The binder, a nanobody, covers a largely helical surface of a DUF3227 domain-containing protein from a Candidatus Bathyarchaeota archaeon. Nonpolar side chains fill the middle of this surface, and loops and charged residues border it. Nothing here was tested at the bench: all structures and all effects on binding are computed.

Target sequence, possibly one domain of the protein: MKNKEFDEILLQVIEQSFAQIGRSMGKVVYHYLERDFSVSRKRIPMNTRTFSACLKAIFGEGTQVLIEMLIVEKLYAEIDTRLQTREDYNFSDYVKKARKIYITKK

Starting nanobody: QVQLQESGGGLVQAGGSLRLSCKASGIILSSGVMTWYRQAPGKERELVALIDKGGIAITVDSVKGRFTISRDNVQNTVYLEMNNLKPEDTAVYYCNAFNSRTRRKYWGQGTQVTVSS

Folding the sequences together gives this model.
Amino acid sequence: MKNKEFDEILLQVIEQSFAQIGRSMGKVVYHYLERDFSVSRKRIPMNTRTFSACLKAIFGEGTQVLIEMLIVEKLYAEIDTRLQTREDYNFSDYVKKARKIYITKK
Amino acid sequence: QVQLQESGGGLVQAGGSLRLSCKASGIILSSGVMTWYRQAPGKERELVALIDKGGIAITVDSVKGRFTISRDNVQNTVYLEMNNLKPEDTAVYYCNAFNSRTRRKYWGQGTQVTVSS
Repeated sequence: MKNKEFDEILLQVIEQSFAQIGRSMGKVVYHYLERDFSVSRKRIPMNTRTFSACLKAIFGEGTQVLIEMLIVEKLYAEIDTRLQTREDYNFSDYVKKARKIYITKK
Repeated sequence: QVQLQESGGGLVQAGGSLRLSCKASGIILSSGVMTWYRQAPGKERELVALIDKGGIAITVDSVKGRFTISRDNVQNTVYLEMNNLKPEDTAVYYCNAFNSRTRRKYWGQGTQVTVSS
């Protein structure tokens, strides 16, 4: 139940972050993710490393990381948690930490 | 010490043009992603355009075709060329530098753009 709720929150936050850049951004990313990486949109929460690889392939590493941090900032705000930036964390690490925090809350 | 300084804002009539500049010191722009944000009164700060270290630019839908972001790595300066300005473009425009390795963000003080009808 809580894991499914978190997955939905993550997907919503990803969509909102793409929409801030352009309403077609999500459609393009999800298309390439499915075509080139065999991951459907709804499976992103279980495939965050693959999602990162897709963003890197589309945008390059610098922009990939910027987009990922926009998502992470919105995700942590949505679960009402203070974000502490760490150089040794990749996108998957931030999501895993947020999931654990969300699941252990009431 | 990192500093970003915007310039080029002002008052312009609808349909007019402005060119914003952001000069950086204390960082090398070629090592990060440079971004323009804007904030209208009573609204949240929103992304307008970004440009990566290789010169690949993204502009948001609301300004696509009207605004162009570019960078000059020799002068350590990023630009926002704004054409066909509309009253809804009225905002304070902020330059931002993002270091993808450290995840640090640096902000300028902002420059006011006012578009009158």

Numbering runs sequentially along each chain and follows no antibody scheme. In the starting model, binder V33 (CDR1) lies against target G62 and L66, while L50 and I58 (CDR2) meet target T63 and F59, respectively. Framework residues V60 and D61 contact the target from I21 to R23. CDR3 covers target V65, L66 and M69 and reaches E73 and the loop around E87. All substitutions are in the binder, and each trial is built on and compared with the best design so far.

Trial 1 combines T35S in CDR1 with D52R in CDR2 and is predicted to destabilize the complex greatly. Originally, T35 grazes target L66, and D52 lies at the edge of target F59 and T63. The variant has no reliable binding pose, so its contacts are unknown. Serine removes a methyl group, while arginine adds length and reverses a charge; either could be responsible.

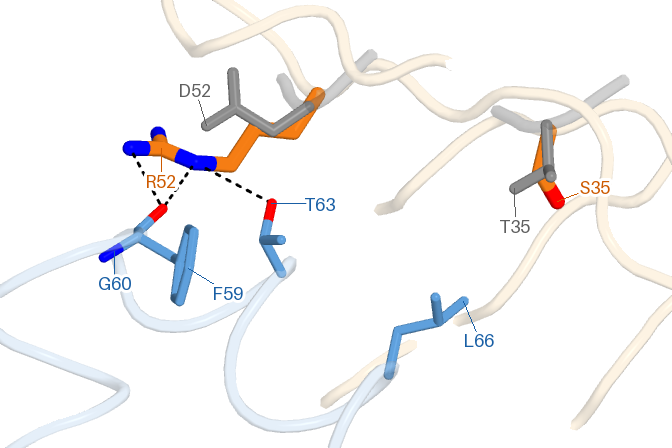
Binder substitutions D52R and T35S near target F59, G60, T63 and L66, with old side chains in gray, new ones in orange and target residues in blue. Here and below, any dashes link polar atoms that lie close in one sampled model; the discussion ignores those that don't recur across predictions.

In trial 2, D52E and the CDR3 substitution T102I are also predicted to destabilize the complex severely. T102 normally rests against target E87, and isoleucine would put a wholly nonpolar group beside that acid. Glutamate keeps the charge of D52 but extends it by one carbon. The variant cannot be placed with confidence, and neither explanation is isolated.

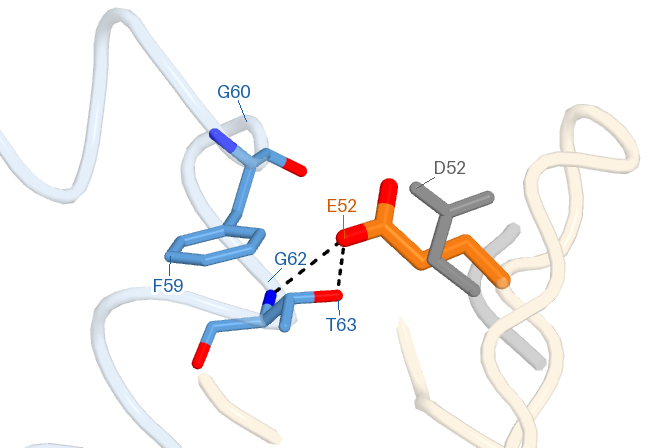
Binder D52E beside target F59, G60, G62 and T63.

Trial 3 pairs D52Y with F98Q in CDR3, and a large destabilization is predicted. F98 sits on target V65, L66 and M69, a greasy patch that would offer a glutamine amide few hydrogen-bond partners. Tyrosine meanwhile brings a bulky ring to position 52. No dependable pose emerges to distinguish these possible costs.

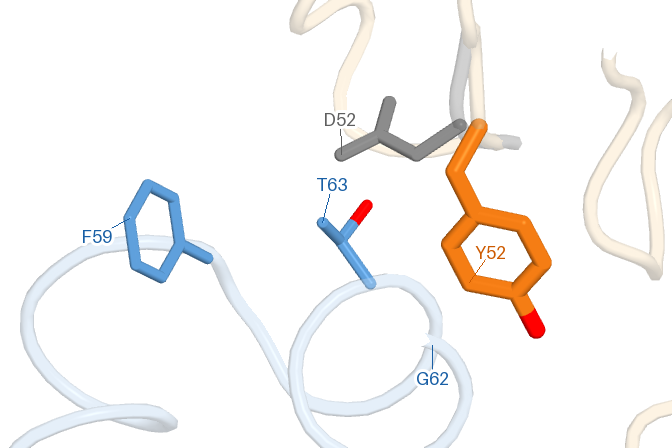
Binder D52Y near target F59, G62 and T63, with the variant superposed on the earlier design's pose.

V33I and F98L, in trial 4, are predicted to destabilize the complex sharply. Both preserve hydrophobic character, but isoleucine enlarges the side chain facing target G62 and L66, and leucine shrinks the one over V65, L66 and M69. The binding mode becomes uncertain, suggesting that shape matters here as well as hydrophobicity.

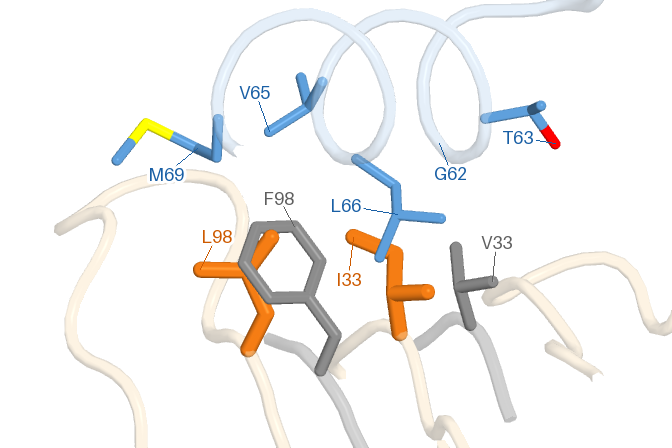
Binder F98L and V33I with target G62, T63, V65, L66 and M69.

Trial 5 introduces S100N and R103Y in CDR3 and is predicted to leave stability about the same. N100 touches target V65, as serine does. R103 lies against target M69 and T85 and hydrogen-bonds to the backbone of R86 and Y89. Tyrosine keeps all but the bond to R86 and adds packing against target V65 and Y94, which may offset that loss. The starting design is retained.

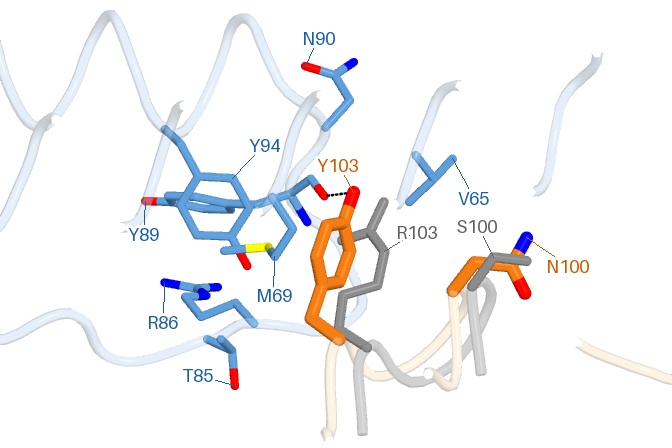
Binder R103Y and S100N among target V65, M69, T85, R86, Y89, N90 and Y94.

Trial 6, with R103M and K105H in CDR3, is predicted to destabilize the complex heavily. Unlike arginine or tyrosine, methionine has no side-chain donor to offer the backbone of target Y89. Histidine is shorter than lysine and mostly neutral, so it is unlikely to preserve the salt bridge from K105 to target E73. Without a trustworthy pose, both explanations remain inferences.

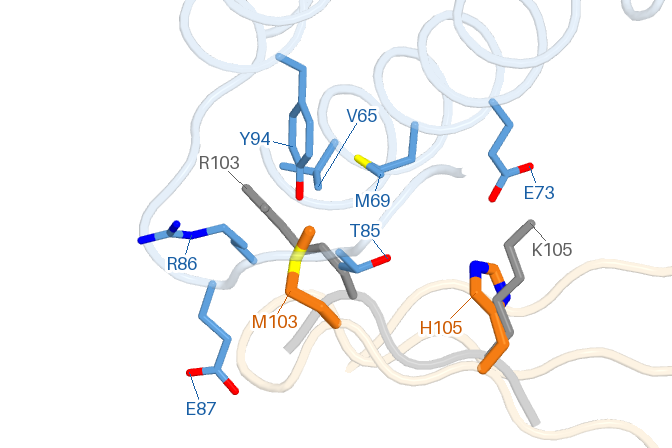
Binder R103M and K105H near target V65, M69, E73, T85, R86, E87 and Y94, with the variant overlaid on the earlier design's pose.

In trial 7, L50M and F98Y are predicted to destabilize the complex. The nanobody adopts a different pose. Position 50 moves from target T63 to V28 and F59. Position 98 leaves target V65, L66 and M69 to lie against A57 and I58 and hydrogen-bond to D36. The added hydroxyl may suit the original nonpolar patch poorly, although methionine could also contribute to the shift.

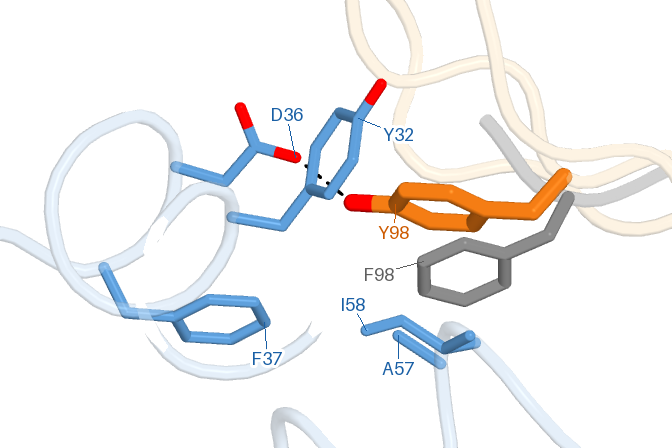
Binder F98Y with target Y32, D36, F37, A57 and I58, the old binder being superposed on the new pose.

Trial 8 makes I28T in CDR1 and G54K in CDR2, which together are predicted to stabilize the complex. Neither position touches the target consistently before or after, so contacts do not explain the gain. An indirect effect on loop conformation is possible. Both substitutions are carried forward in what is now the best design so far.

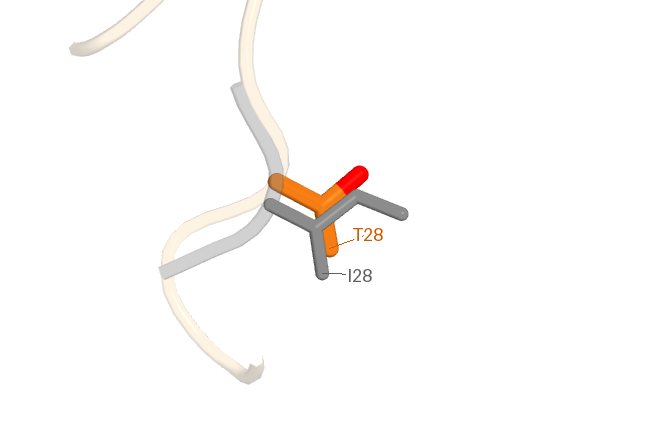
Binder I28T, with no target residue close enough to be drawn.

For trial 9, S100L and R101K in CDR3 are predicted to destabilize the complex substantially. S100 contacts target V65, and R101 only brushes target E87. Leucine might seem a good partner for valine, but it may fit this loop position less well than the smaller, polar serine or asparagine. The variant's placement is unreliable, and loss of the arginine could matter too.

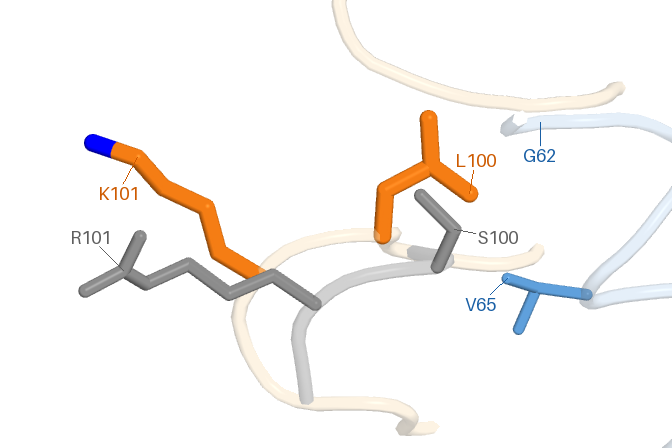
Binder S100L and R101K near target G62 and V65.

Trial 10 combines V33F with F98L, and the prediction is a strong destabilization. V33 faces target G62 and L66, where the absence of a glycine side chain lets the binder approach the helix closely. Phenylalanine, like isoleucine earlier, may crowd that approach. However, both variants also carry F98L and neither yields a credible pose, so these trials cannot separate the two positions.

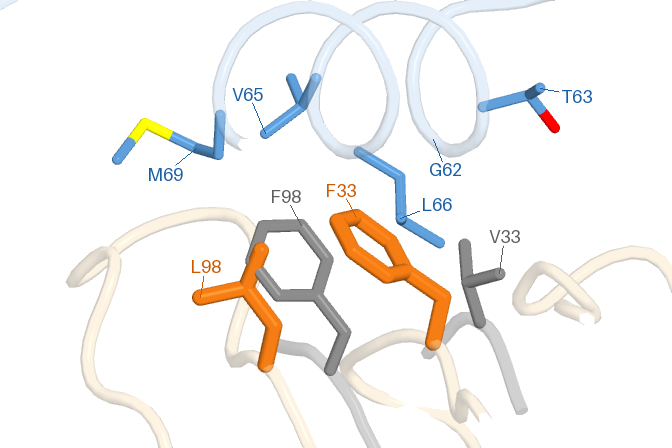
Binder V33F and F98L against target G62, T63, V65, L66 and M69.

D52R and R101L, in trial 11, are predicted to destabilize the complex greatly, and the pose is again unresolved. Leucine removes a positive charge near target E87. Arginine at position 52, beside target F59 and T63, has now fared badly with two different partners, which suggests that it is itself unfavorable.

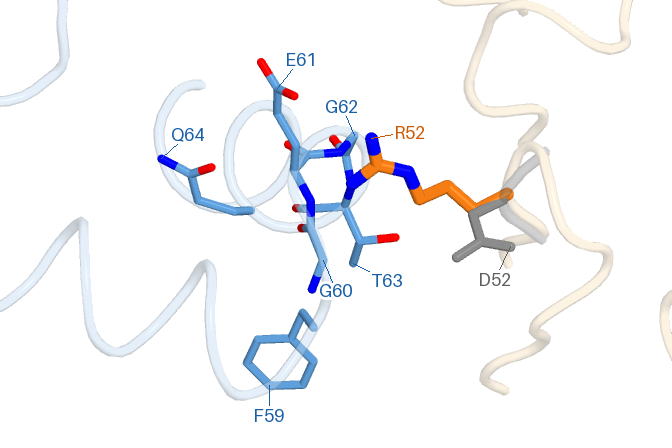
Binder D52R beside target F59, G60, E61, G62, T63 and Q64, with the variant placed on the earlier design's pose.

Trial 12 introduces L50K and T102R and is predicted to destabilize the complex severely. Lysine replaces the leucine resting on target T63 and could bury a charge in a mostly nonpolar region. Arginine at position 102 might in principle pair with target E87, which the threonine touches, but no well-defined pose supports such a contact.

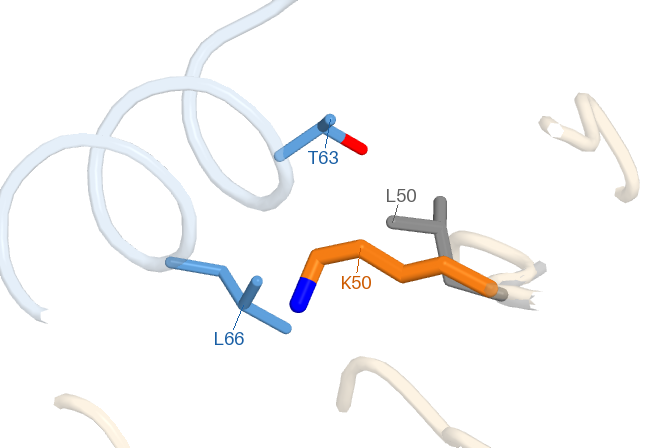
Binder L50K near target T63 and L66, with the variant superposed on the earlier design's pose.

In trial 13, K53E in CDR2 and F98L are predicted to stabilize the complex. K53 has no persistent target contact, and E53 only skims target G62. L98 keeps the phenylalanine's contacts with target V65 and L66 but loses M69, as does binder R103. Binder L50 now reaches target L66, and binder R104 lies against target E87 and forms a salt bridge with it. These new contacts may outweigh the losses, though neither substitution can be credited alone. Leucine is evidently acceptable at position 98 in this setting, which shifts suspicion in trials 4 and 10 toward position 33. Both substitutions are kept.

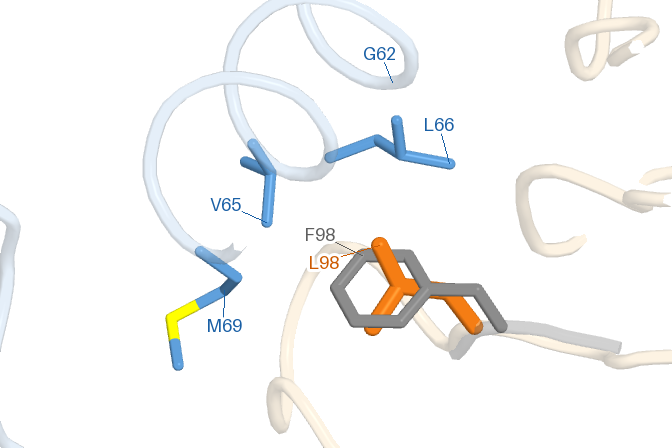
Binder F98L over target G62, V65, L66 and M69.

Trial 14 makes D52N and I58L in CDR2, and a large destabilization of the complex is predicted. N52 turns the aspartate's marginal contact into a hydrogen bond with target T63, but L58 leaves target F59 and only grazes M25 and T63. Binder T35 gains packing against target L66, while binder S100 loses V65. The new hydrogen bond apparently does not compensate for the contacts lost.

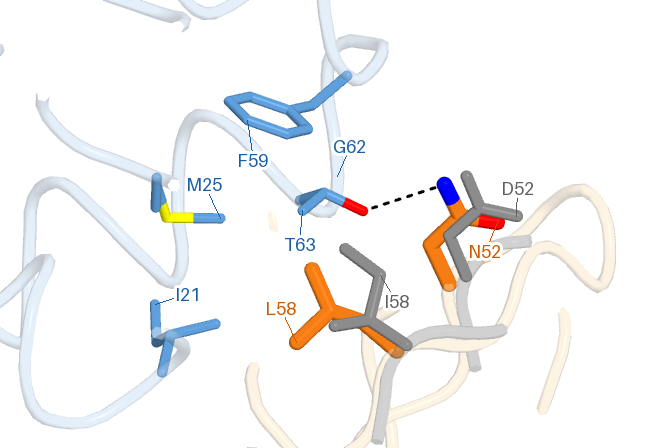
Binder I58L and D52N with target I21, M25, F59, G62 and T63.

K54N and K105Q, in trial 15, are predicted to have little effect on stability. Position 54 remains without a lasting target contact. Glutamine gives up the salt bridge to target E73 and lies loosely beside M69 and E73, while binder T35 gains contact with target L66. The salt bridge therefore seems dispensable in this setting. Neither substitution is carried forward.

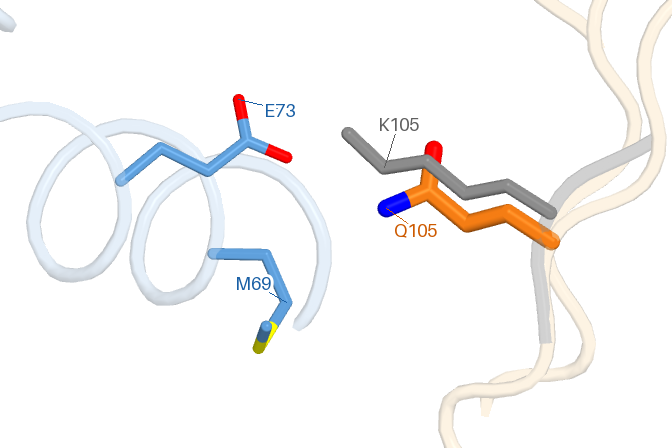
Binder K105Q beside target M69 and E73.

Trial 16 pairs G32Y in CDR1 with I58L and is predicted to stabilize the complex. Position 32 makes no sustained target contact as either residue, and L58 lies against target F59, as isoleucine does. Binder R103 regains target M69, while binder R104 loses its packing on target E87 but keeps the salt bridge. These small changes do not clearly explain the gain. Since I58L is tolerated here, D52N is the likelier cause of the decline in trial 14. Both substitutions are retained.

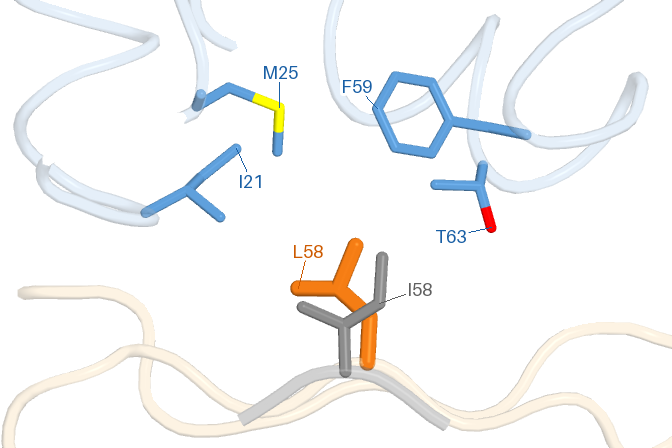
Binder I58L with target I21, M25, F59 and T63.

This design is the best overall. It carries I28T, G32Y, K53E, G54K, I58L and F98L, has a confidently modelled interface, and is predicted to form a far more stable complex than the starting nanobody.

Final sequence: QVQLQESGGGLVQAGGSLRLSCKASGITLSSYVMTWYRQAPGKERELVALIDEKGIALTVDSVKGRFTISRDNVQNTVYLEMNNLKPEDTAVYYCNALNSRTRRKYWGQGTQVTVSS

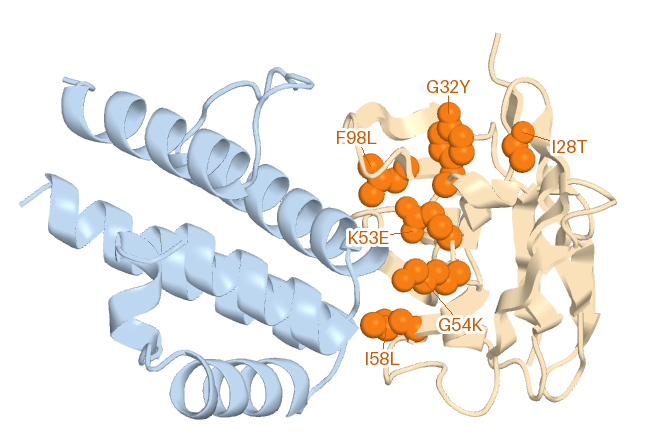
The whole final complex, with the target in pale blue, the binder in pale orange and side chains that differ from the start as orange spheres.

For this target, the predictions favor moderately sized nonpolar side chains over the central helix. Binder V33, T35, L50 and L98 surround target L66, with L98 also covering V65 and framework Y37 meeting L70. Leucine or isoleucine at binder position 58 suits target F59. At one edge, binder V60 and D61 hold target I21 to R23 through packing and hydrogen bonds to the backbone. At the other, the models favor serine or asparagine at binder position 100, and arginine or tyrosine at 103 to cover target M69 and hydrogen-bond to the Y89 backbone. Binder R104 and K105 pair with target E87 and E73, although glutamine appears acceptable at 105.

The predictions argue against enlarging binder V33, placing a charge at position 50, or putting a polar group at 98. They also favor retaining binder D52 despite its slight contact: every replacement, whether longer, aromatic or similar in size but neutral, accompanies a large predicted loss. Variants that alter binder R101 or T102 fare badly as well. Because all substitutions come in pairs, these preferences are inferences, and the gains involving binder positions 28, 32, 53 and 54 suggest that loop residues with little or no target contact also deserve attention.